# Fitting a nanobody to a beta/gamma crystallin from Yoonia

The surface of this beta/gamma crystallin from *Yoonia* poses a problem of mixed chemistry. Its strands carry aromatic rings among small polar side chains, while neighbouring loops present prolines, amides and acidic groups. A nanobody (VHH) must cover the greasy parts without depriving the polar ones of hydrogen-bond partners.

Target sequence: MLKILLCLMVFASPALAQEPMNATQFETYVEGRTITFLYPGGSTGTESYLTNRRVMWSSQEGICLYGVWYASKGDICFRYDHDPIPKCWRVYLEPDGMRSIFTNNPPYTEIYEMRDRTDPLICHDLNS

Starting nanobody: EVQLVESGGGLVQAGGSLRLSCVASGIDIGKHFMAWYRQPPGNERDWVATITGDHTAYADSVKGRFTVSRDNAKNTLYLQMNSLEPEDTATYYCWDFSNDIWGQGTLVTVSS

Predicted structure:
């Protein structure tokens, strides 16, 4: 009886994450974390994921963007407070971290989670 | 204060060329994901071109005709537009993804 359950696991390959992350998967992965992302040109940006789907983003020390994320049409979208145009990403979780494809237009620009590096997020605009 | 200021727009005949500039202050554009967008009259903003590091990409409608580049020493983003068509008429914006800041735009009008 117990050996039959083991047979079900023999070919249950984790071919699994060919689908983009949904809202629940994304929230579970990111909430409470600070994650640094790598652009194709070698520059980086860092995002802190707060409660209630709030975010803080910085790619230049002392300058931060504040906003929210939400799911839309299979994408994870970010709306920052001063920009009415959301930034949307198709997000895949791979063995070495998230791979995100920019989908606003067109879907070929990619950024990658840096699992081996987390830059602190430093904001100087809090004094106003 | 972070600012992007576009210039170089104007009236040009079809088949002509223009070079747009976007001068940045308060940021180092060499470290940022930068793009050009355009807004045709009465329409939404459309992506035109992207540059991050030395990596560039273009919308199909402008590929082969437009070139995005930057001069990091001058902190300036450029869009060279060749073989202009009336359909290229729009307000052109530079965009700093990293700070989510748009310029004020520069109008390009292409007449037949």
């Amino acid at each position: 009886m117990l050996k039959i359950l083991l047979c079900l696991m023999v070919f249950a390959s984790p071919a699994l994450a060919q689908e983009p992350m949904n809202a629940t998967q994304f929230e579970t992965y990111v909430e409470g974390r600070t994650i640094t992302f790598l652009y194709p040109g070698g520059s980086t940006g860092t995002e802190s994921y707060l409660t209630n789907r709030r975010v803080m983003w910085s790619s230049q020390e002392g300058i931060c963007l504040y906003g929210v994320w939400y799911a839309s049409k299979g994408d994870i979208c970010f709306r920052y407070d001063h920009d009415p145009i959301p930034k949307c990403w198709r997000v895949y979780l791979e063995p070495d971290g998230m791979r995100s494809i920019f989908t606003n237009n067109p879907p070929y620009t990619e950024i990658y989670e840096m699992r081996d590096r987390t830059d602190p997020l430093i904001c100087h605009d809090l004094n106003s | 204060e972070v600012q992007l200021v576009e210039s170089g727009g104007g009236l040009v005949q079809a088949g002509g060329s223009l070079r747009l500039s976007c001068v940045a202050s308060g940021i180092d554009i060499g470290k940022h994901f930068m793009a050009w967008y355009r807004q045709p009259p009465g329409n939404e903003r459309d992506w035109v071109a992207t540059i991050t590091g030395d990596h560039t990409a273009y919308a199909d409608s402008v590929k082969g005709r437009f070139t995005v580049s930057r001069d990091n020493a001058k902190n300036t983003l450029y869009l060279q537009m060749n073989s202009l068509e009336p359909e290229d008429t729009a307000t052109y914006y530079c965009w700093d993804f990293s700070n989510d800041i748009w310029g004020q735009g520069t109008l390009v009008t292409v007449s037949s």

Every structure and every verdict on binding here is computed, not measured. Residues are numbered sequentially along each chain, not by an antibody scheme. Each variant is made from the running best and compared with it. At first that is the starting nanobody, which has no reliably predicted binding mode.

## 1. Variant F33N

F33N, in CDR1, gives a poorer predicted binder. The mutation trades an aromatic ring for a small polar amide. Lost hydrophobic surface may be the cost, but neither design docks convincingly enough to tell.

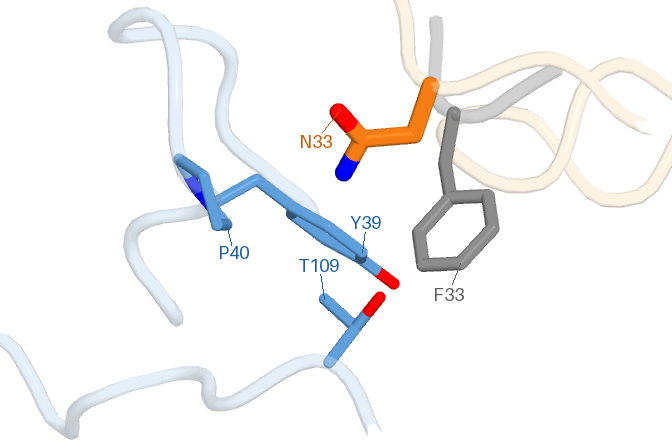
F33N beside target Tyr39, Pro40 and Thr109, with the old side chain gray, the new one orange and target residues blue. The close-ups each come from a single predicted structure, whose polar contacts are dashed; a bond that most other predictions lack is treated as absent in the text.

## 2. Variant S98H

S98H, in CDR3, is predicted to destabilize the complex. An imidazole needs more room than the serine hydroxyl it replaces, although with both poses uncertain no particular clash can be identified.

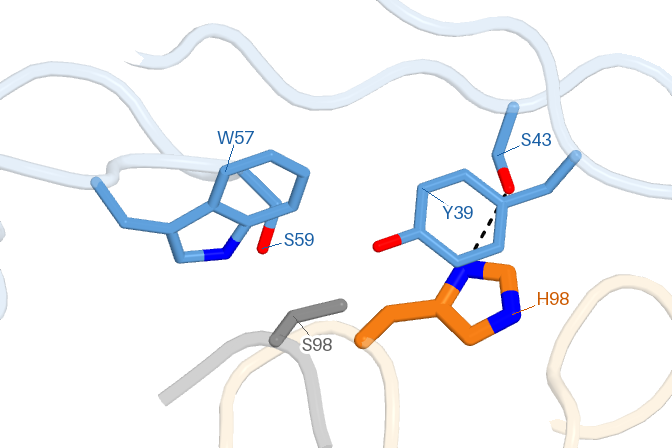
S98H with target Tyr39, Ser43, Trp57 and Ser59.

## 3. Variant F97L

With F97L, also in CDR3, the nanobody is a poorer predicted binder. Leucine remains hydrophobic but lacks the flat face of phenylalanine. There are no dependable contacts, before or after, to explain the result.

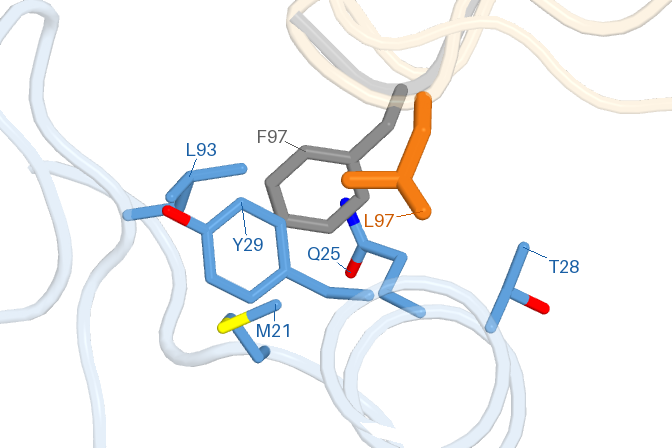
F97L, with the old binder laid onto the new pose, near target Met21, Gln25, Tyr29 and Leu93.

## 4. Variant A57P

The CDR2 mutation A57P is predicted to weaken the complex. Proline restricts the backbone and removes an amide hydrogen, which could disturb the loop, but the binder's placement remains too uncertain to test that idea.

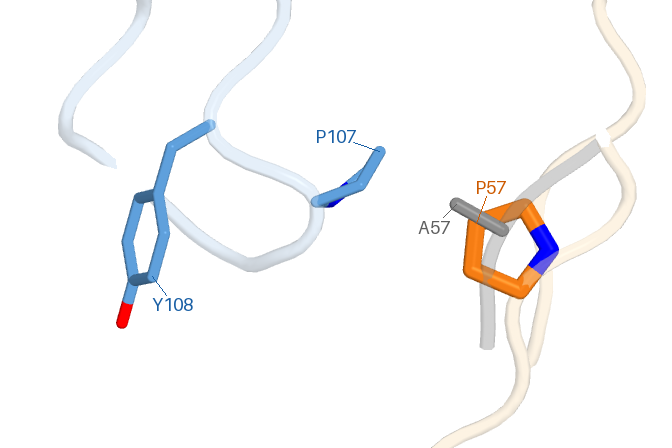
A57P with target Pro107 and Tyr108.

## 5. Variant F97W

F97W enlarges the CDR3 ring and yields a poorer predicted binder. Like leucine, tryptophan fails to settle the nanobody on the target, so the models cannot say why phenylalanine is preferred.

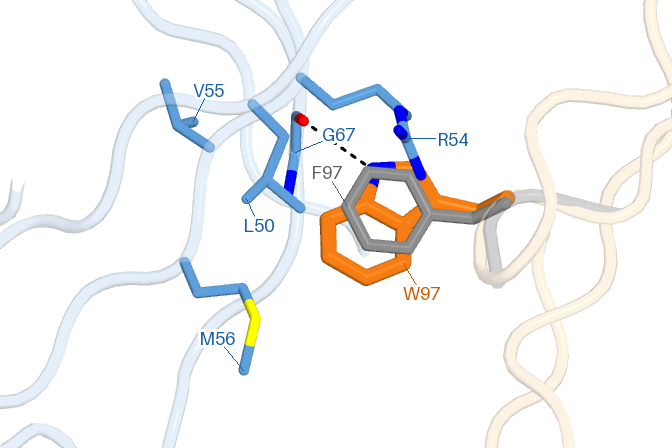
F97W, with the old binder laid onto the new pose, near target Leu50, Arg54, Val55 and Met56.

## 6. Variant T52Y

Predicted stability falls with T52Y, in CDR2. Tyrosine keeps a hydroxyl but carries it on a long aromatic side chain, in place of a compact branched one. Neither design offers a trustworthy interface to interpret.

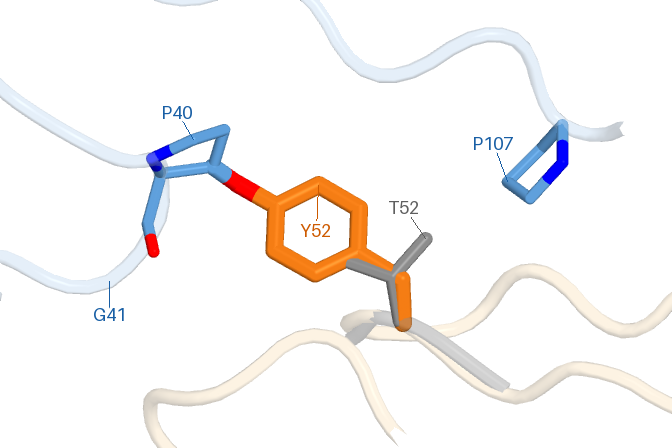
T52Y, with the old binder laid onto the new pose, near target Pro40, Gly41 and Pro107.

## 7. Variant N99S

N99S, in CDR3, makes a far better predicted binder and becomes the running best. A well-defined pose appears where there was none, yet the binder's Ser99 only grazes target Ser59, Gln60 and Leu65. The benefit is therefore probably indirect: a smaller side chain may let the loop settle against the target, so that its neighbours can make contact.

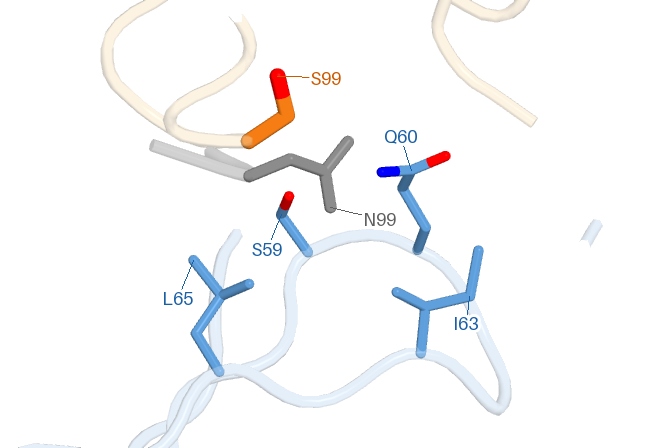
N99S with target Ser59, Gln60, Ile63 and Leu65.

## 8. Variant S98F

S98F is predicted to destabilize the complex severely. In the running best, CDR3's Ser98 lies against target Tyr39 and forms backbone hydrogen bonds with target Trp57 and Ser59. With phenylalanine, the defined pose disappears. Together with the histidine result, this suggests that the loop comes too close to the target here to accommodate a ring.

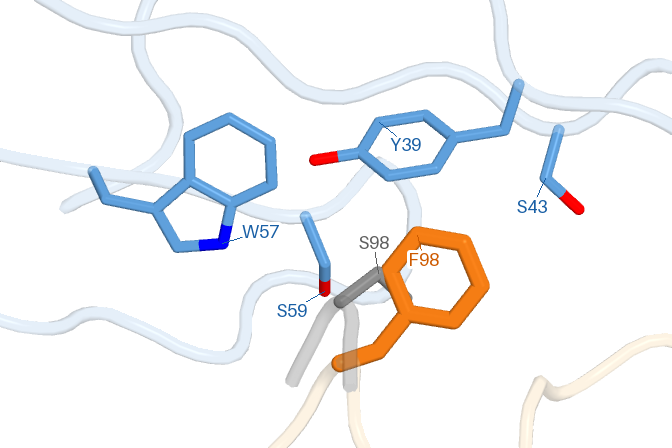
S98F with target Tyr39, Ser43, Trp57 and Ser59.

## 9. Variant D100Y

The CDR3 mutation D100Y produces a poorer predicted binder. The binder's Asp100 hydrogen-bonds to target His82, but sits close to the like charge of target Asp83. Tyrosine removes that repulsion and rests against target Trp57, Leu65, Tyr80 and Lys87, while giving up the His82 bonds.

Elsewhere, binder Val2 leaves target Gln60 for Glu61 and Ile63, binder Ile27 meets Glu61, and binder Thr50 loses its hydrogen bond to target Asn105. The new packing apparently does not repay these losses.

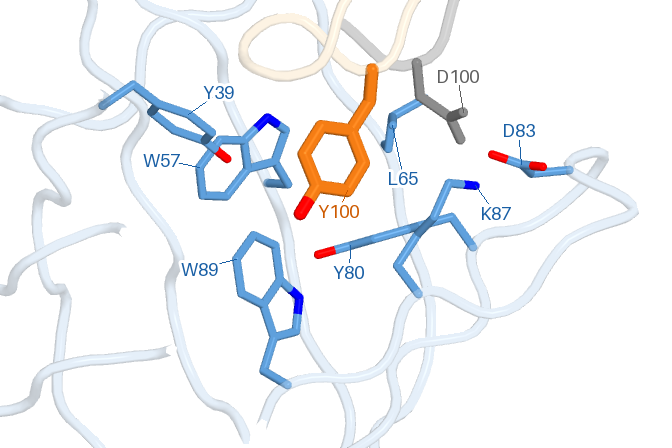
D100Y with target Trp57, Leu65, Tyr80, Asp83 and Lys87.

## 10. Variant T50W

T50W, in CDR2, leaves a much poorer predicted binder. The binder's Thr50 hydrogen-bonds to target Asn105 and leans on target Pro107, whereas the tryptophan variant has no credible pose. An indole is probably too bulky to fit against this proline-rich loop.

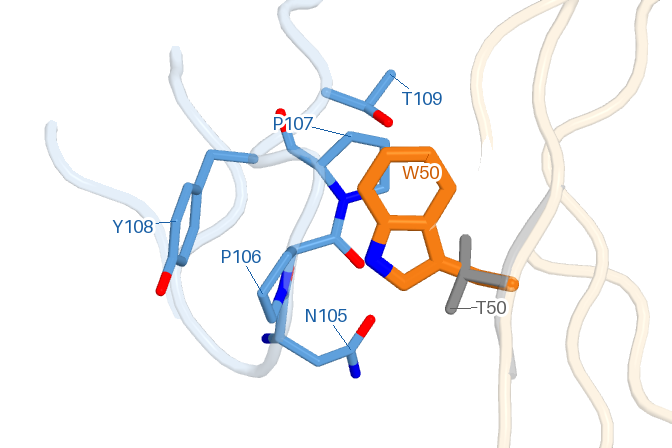
T50W, with the variant laid onto the earlier design's pose, near target Asn105, Pro106 and Pro107.

## 11. Variant D100H

D100H is predicted to stabilize the complex and joins N99S in the running best. In place of aspartate's contacts with target His82 and Asp83, the CDR3 histidine nestles against target Trp57, Leu65 and Tyr80. Binder Phe33 gains contact with target Pro40. Binder Ser98 gains a hydrogen bond to target Ser43 but loses its backbone bond to Ser59, and the bond from binder Thr50 to target Asn105 drops out.

Tyrosine also removed the negative charge, so that alone cannot explain the gain. The smaller imidazole seems to fit this patch with less disruption.

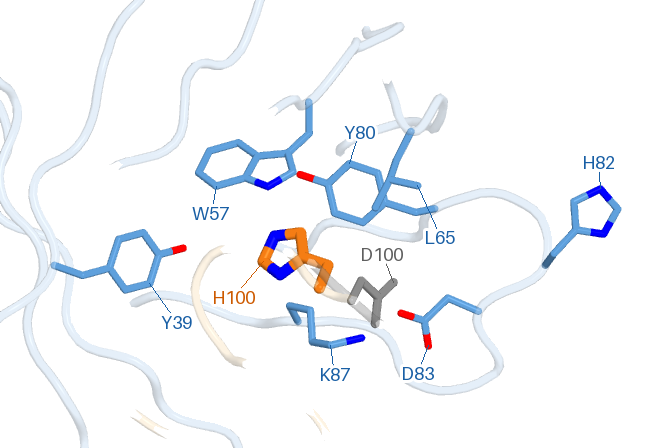
D100H with target Trp57, Leu65, Tyr80, His82 and Asp83.

## 12. Variant I101P

A large predicted destabilization follows I101P, in CDR3. The binder's Ile101 only brushes target Gln60, and proline makes no lasting contact. Hydrogen bonds form from the binder's Lys31 backbone to target Ser43 and from its Thr50 to target Asn105. However, those from binder Ser98 to Ser43 and binder Tyr37 to Asn105 vanish, as does Val2's packing against target Gln60. Proline's constrained backbone plausibly distorts a loop whose other residues carry the interface.

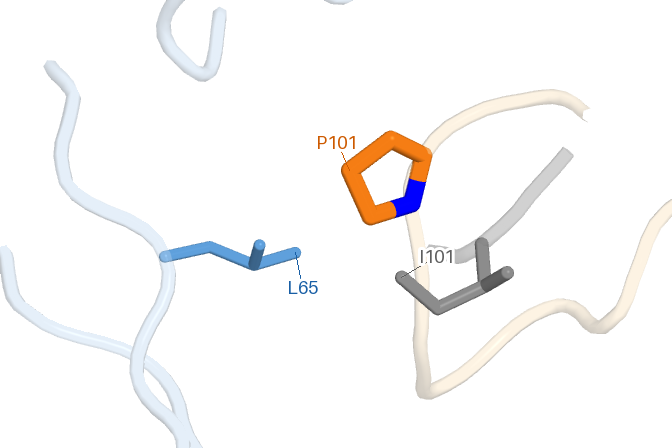
I101P, with the old binder laid onto the new pose, near target Leu65.

## 13. Variant H32R

H32R, in CDR1, gives a better predicted binder and is carried forward with N99S and D100H. The binder's His32 rests against target Ser43, while arginine merely skims Pro40 and Ser43. The gains lie nearby: binder Phe33 reaches target Tyr39 and Phe102, and binder Thr52 meets target Thr109. Binder Glu1 loses contact with target Ile63, and binder Tyr37 its bond to target Asn105. Arginine appears to help by letting its neighbours seat more closely.

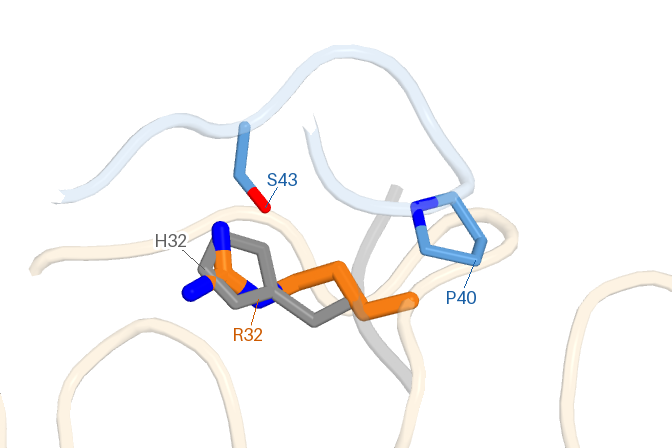
H32R with target Pro40 and Ser43.

## 14. Variant R32Q

The nanobody becomes a far poorer predicted binder with R32Q, in CDR1. Glutamine replaces arginine's light touch with a hydrogen bond to target Ser43. The binder's Glu1 and Tyr37 regain their contacts, and its Phe97 reaches target Trp89. But binder Phe33 loses target Tyr39 and Pro40, and binder Thr52 no longer lies against target Thr109. That packing seems to be worth more than the added bonds.

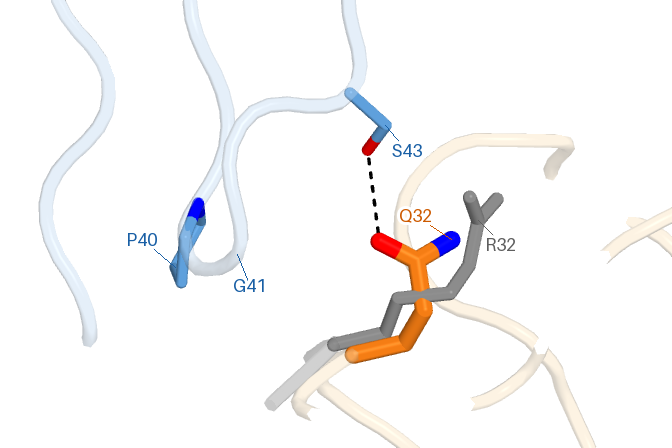
R32Q with target Pro40, Gly41 and Ser43.

## 15. Variant T52F

T52F is predicted to weaken the complex greatly. CDR2's Thr52 touches target Pro40 and Thr109 and hydrogen-bonds to the latter; phenylalanine keeps only Pro40. Binder Phe33 moves from target Tyr39 and Pro40 to Pro107, and target Asn105 exchanges its bond with binder Trp47 for one with Tyr37. Since tyrosine also fared poorly despite its hydroxyl, compact size probably matters as well as polarity.

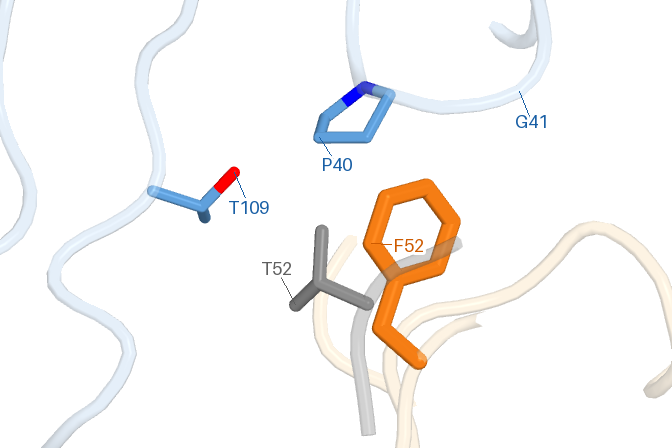
T52F with target Pro40, Gly41 and Thr109.

## 16. Variant H100Y

H100Y, in CDR3, results in a much poorer predicted binder. In the running best, His100 contacts target Trp57, Leu65 and Tyr80, with a hydrogen bond to Trp57 and a backbone bond to target His82. Tyrosine keeps the packing and reaches target Lys87, but forms neither bond. The pose shifts, parting binder Val2 from target Gln60 and binder Phe33 from target Tyr39. As with D100Y, the longer ring seems to fit only by displacing other contacts.

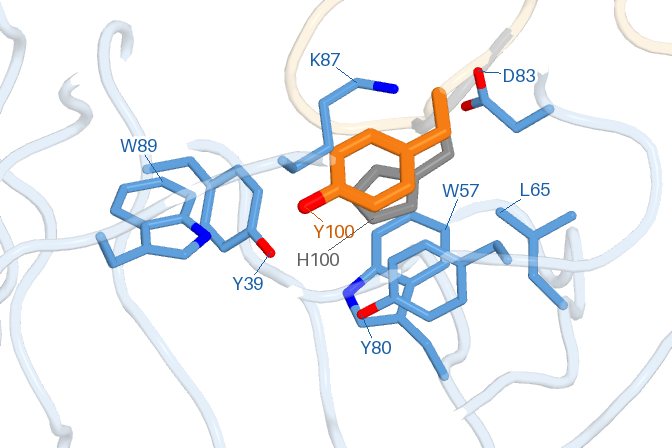
H100Y with target Trp57, Leu65, Tyr80 and Lys87.

## 17. Variant R32N

R32N, in CDR1, is predicted to destabilize the complex sharply. Arginine lightly touches target Pro40 and Ser43, and asparagine only Ser43. The binder's Glu1, Tyr37 and Phe97 gain the same contacts as with glutamine, while its Phe33 loses target Tyr39 and Phe102 and its Thr52 slips from target Thr109. Histidine and both amides thus support less of this packing than arginine, though the contacts do not show whether length or charge is responsible.

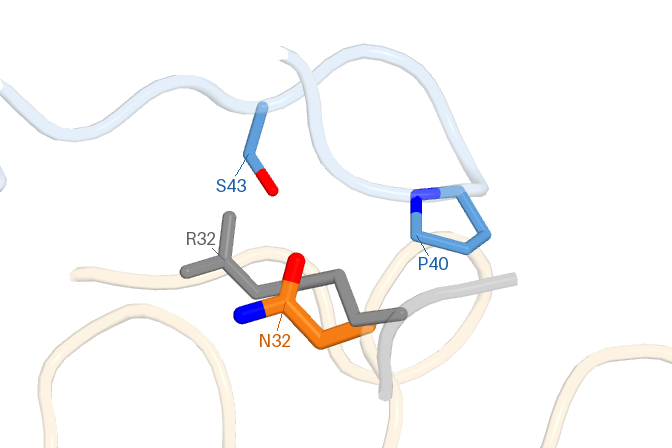
R32N with target Pro40 and Ser43.

## 18. Variant I101L

I101L leaves predicted binding essentially unchanged, and the running best keeps isoleucine in CDR3. Both isomers make only glancing contact with target Gln60. Set beside the proline result, this suggests that backbone freedom matters more here than side-chain branching.

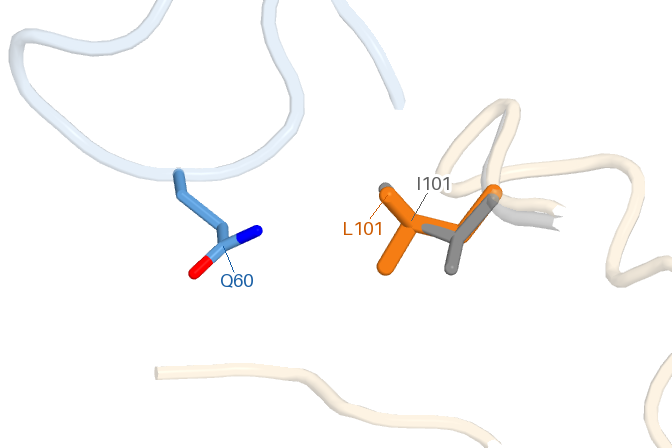
I101L with target Gln60.

## What this target wants from a binder

The best design overall carries H32R, N99S and D100H. It is a far better predicted binder than the starting nanobody, with a confidently modelled interface.

Final nanobody: EVQLVESGGGLVQAGGSLRLSCVASGIDIGKRFMAWYRQPPGNERDWVATITGDHTAYADSVKGRFTVSRDNAKNTLYLQMNSLEPEDTATYYCWDFSSHIWGQGTLVTVSS

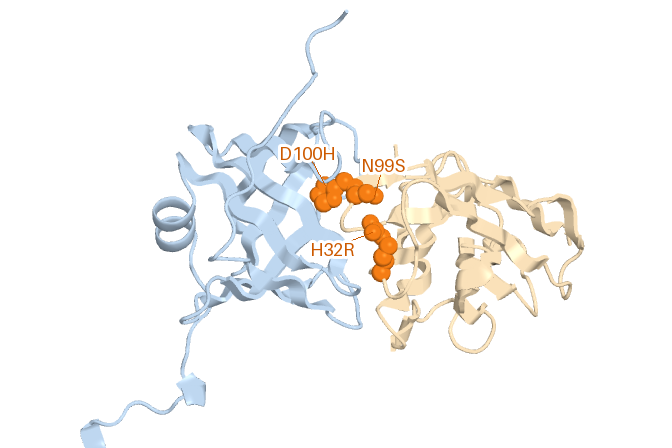
The final complex, with the target pale blue, the binder pale orange and the side chains that differ from the start as orange spheres.

In CDR3, the predictions favor a close fit of small and aromatic residues. The binder's Phe97 lies against target Tyr39, Lys87 and Phe102, and its Trp95 against Asp83 and Lys87. Serine suits binder position 98, bonding to target Ser43 and Trp57, and position 99, where it probably leaves the loop room to settle. Position 100 favors histidine, which combines packing and hydrogen bonding beside target Trp57, Leu65 and Tyr80.

In CDR1, they favor Phe33 against target Tyr39, Pro40, Phe102 and Thr109, with Arg32 beside it. CDR2 is best served by compact side chains: Thr50 and Thr52 hydrogen-bond to target Asn105 and Thr109 in the final model, and Ala57 meets target Pro106 and Pro107.

The framework adds contacts that no mutation tests directly. Binder Val2 engages target Gln60, binder Trp47 engages Asn105 and Pro106, and binder Tyr37, Arg45 and Trp102 gather around the target loop from Asp83 to Ile85.

The predictions disfavor rings at binder positions 50, 52 and 98, aspartate or tyrosine at 100, amides at 32 and proline at 101. On weaker evidence, obtained without a reliable pose, they also discourage the replacements tried for Phe33, Ala57 and Phe97. Above all, they favor side chains that let their neighbours stay seated over those that add a contact at their neighbours' expense.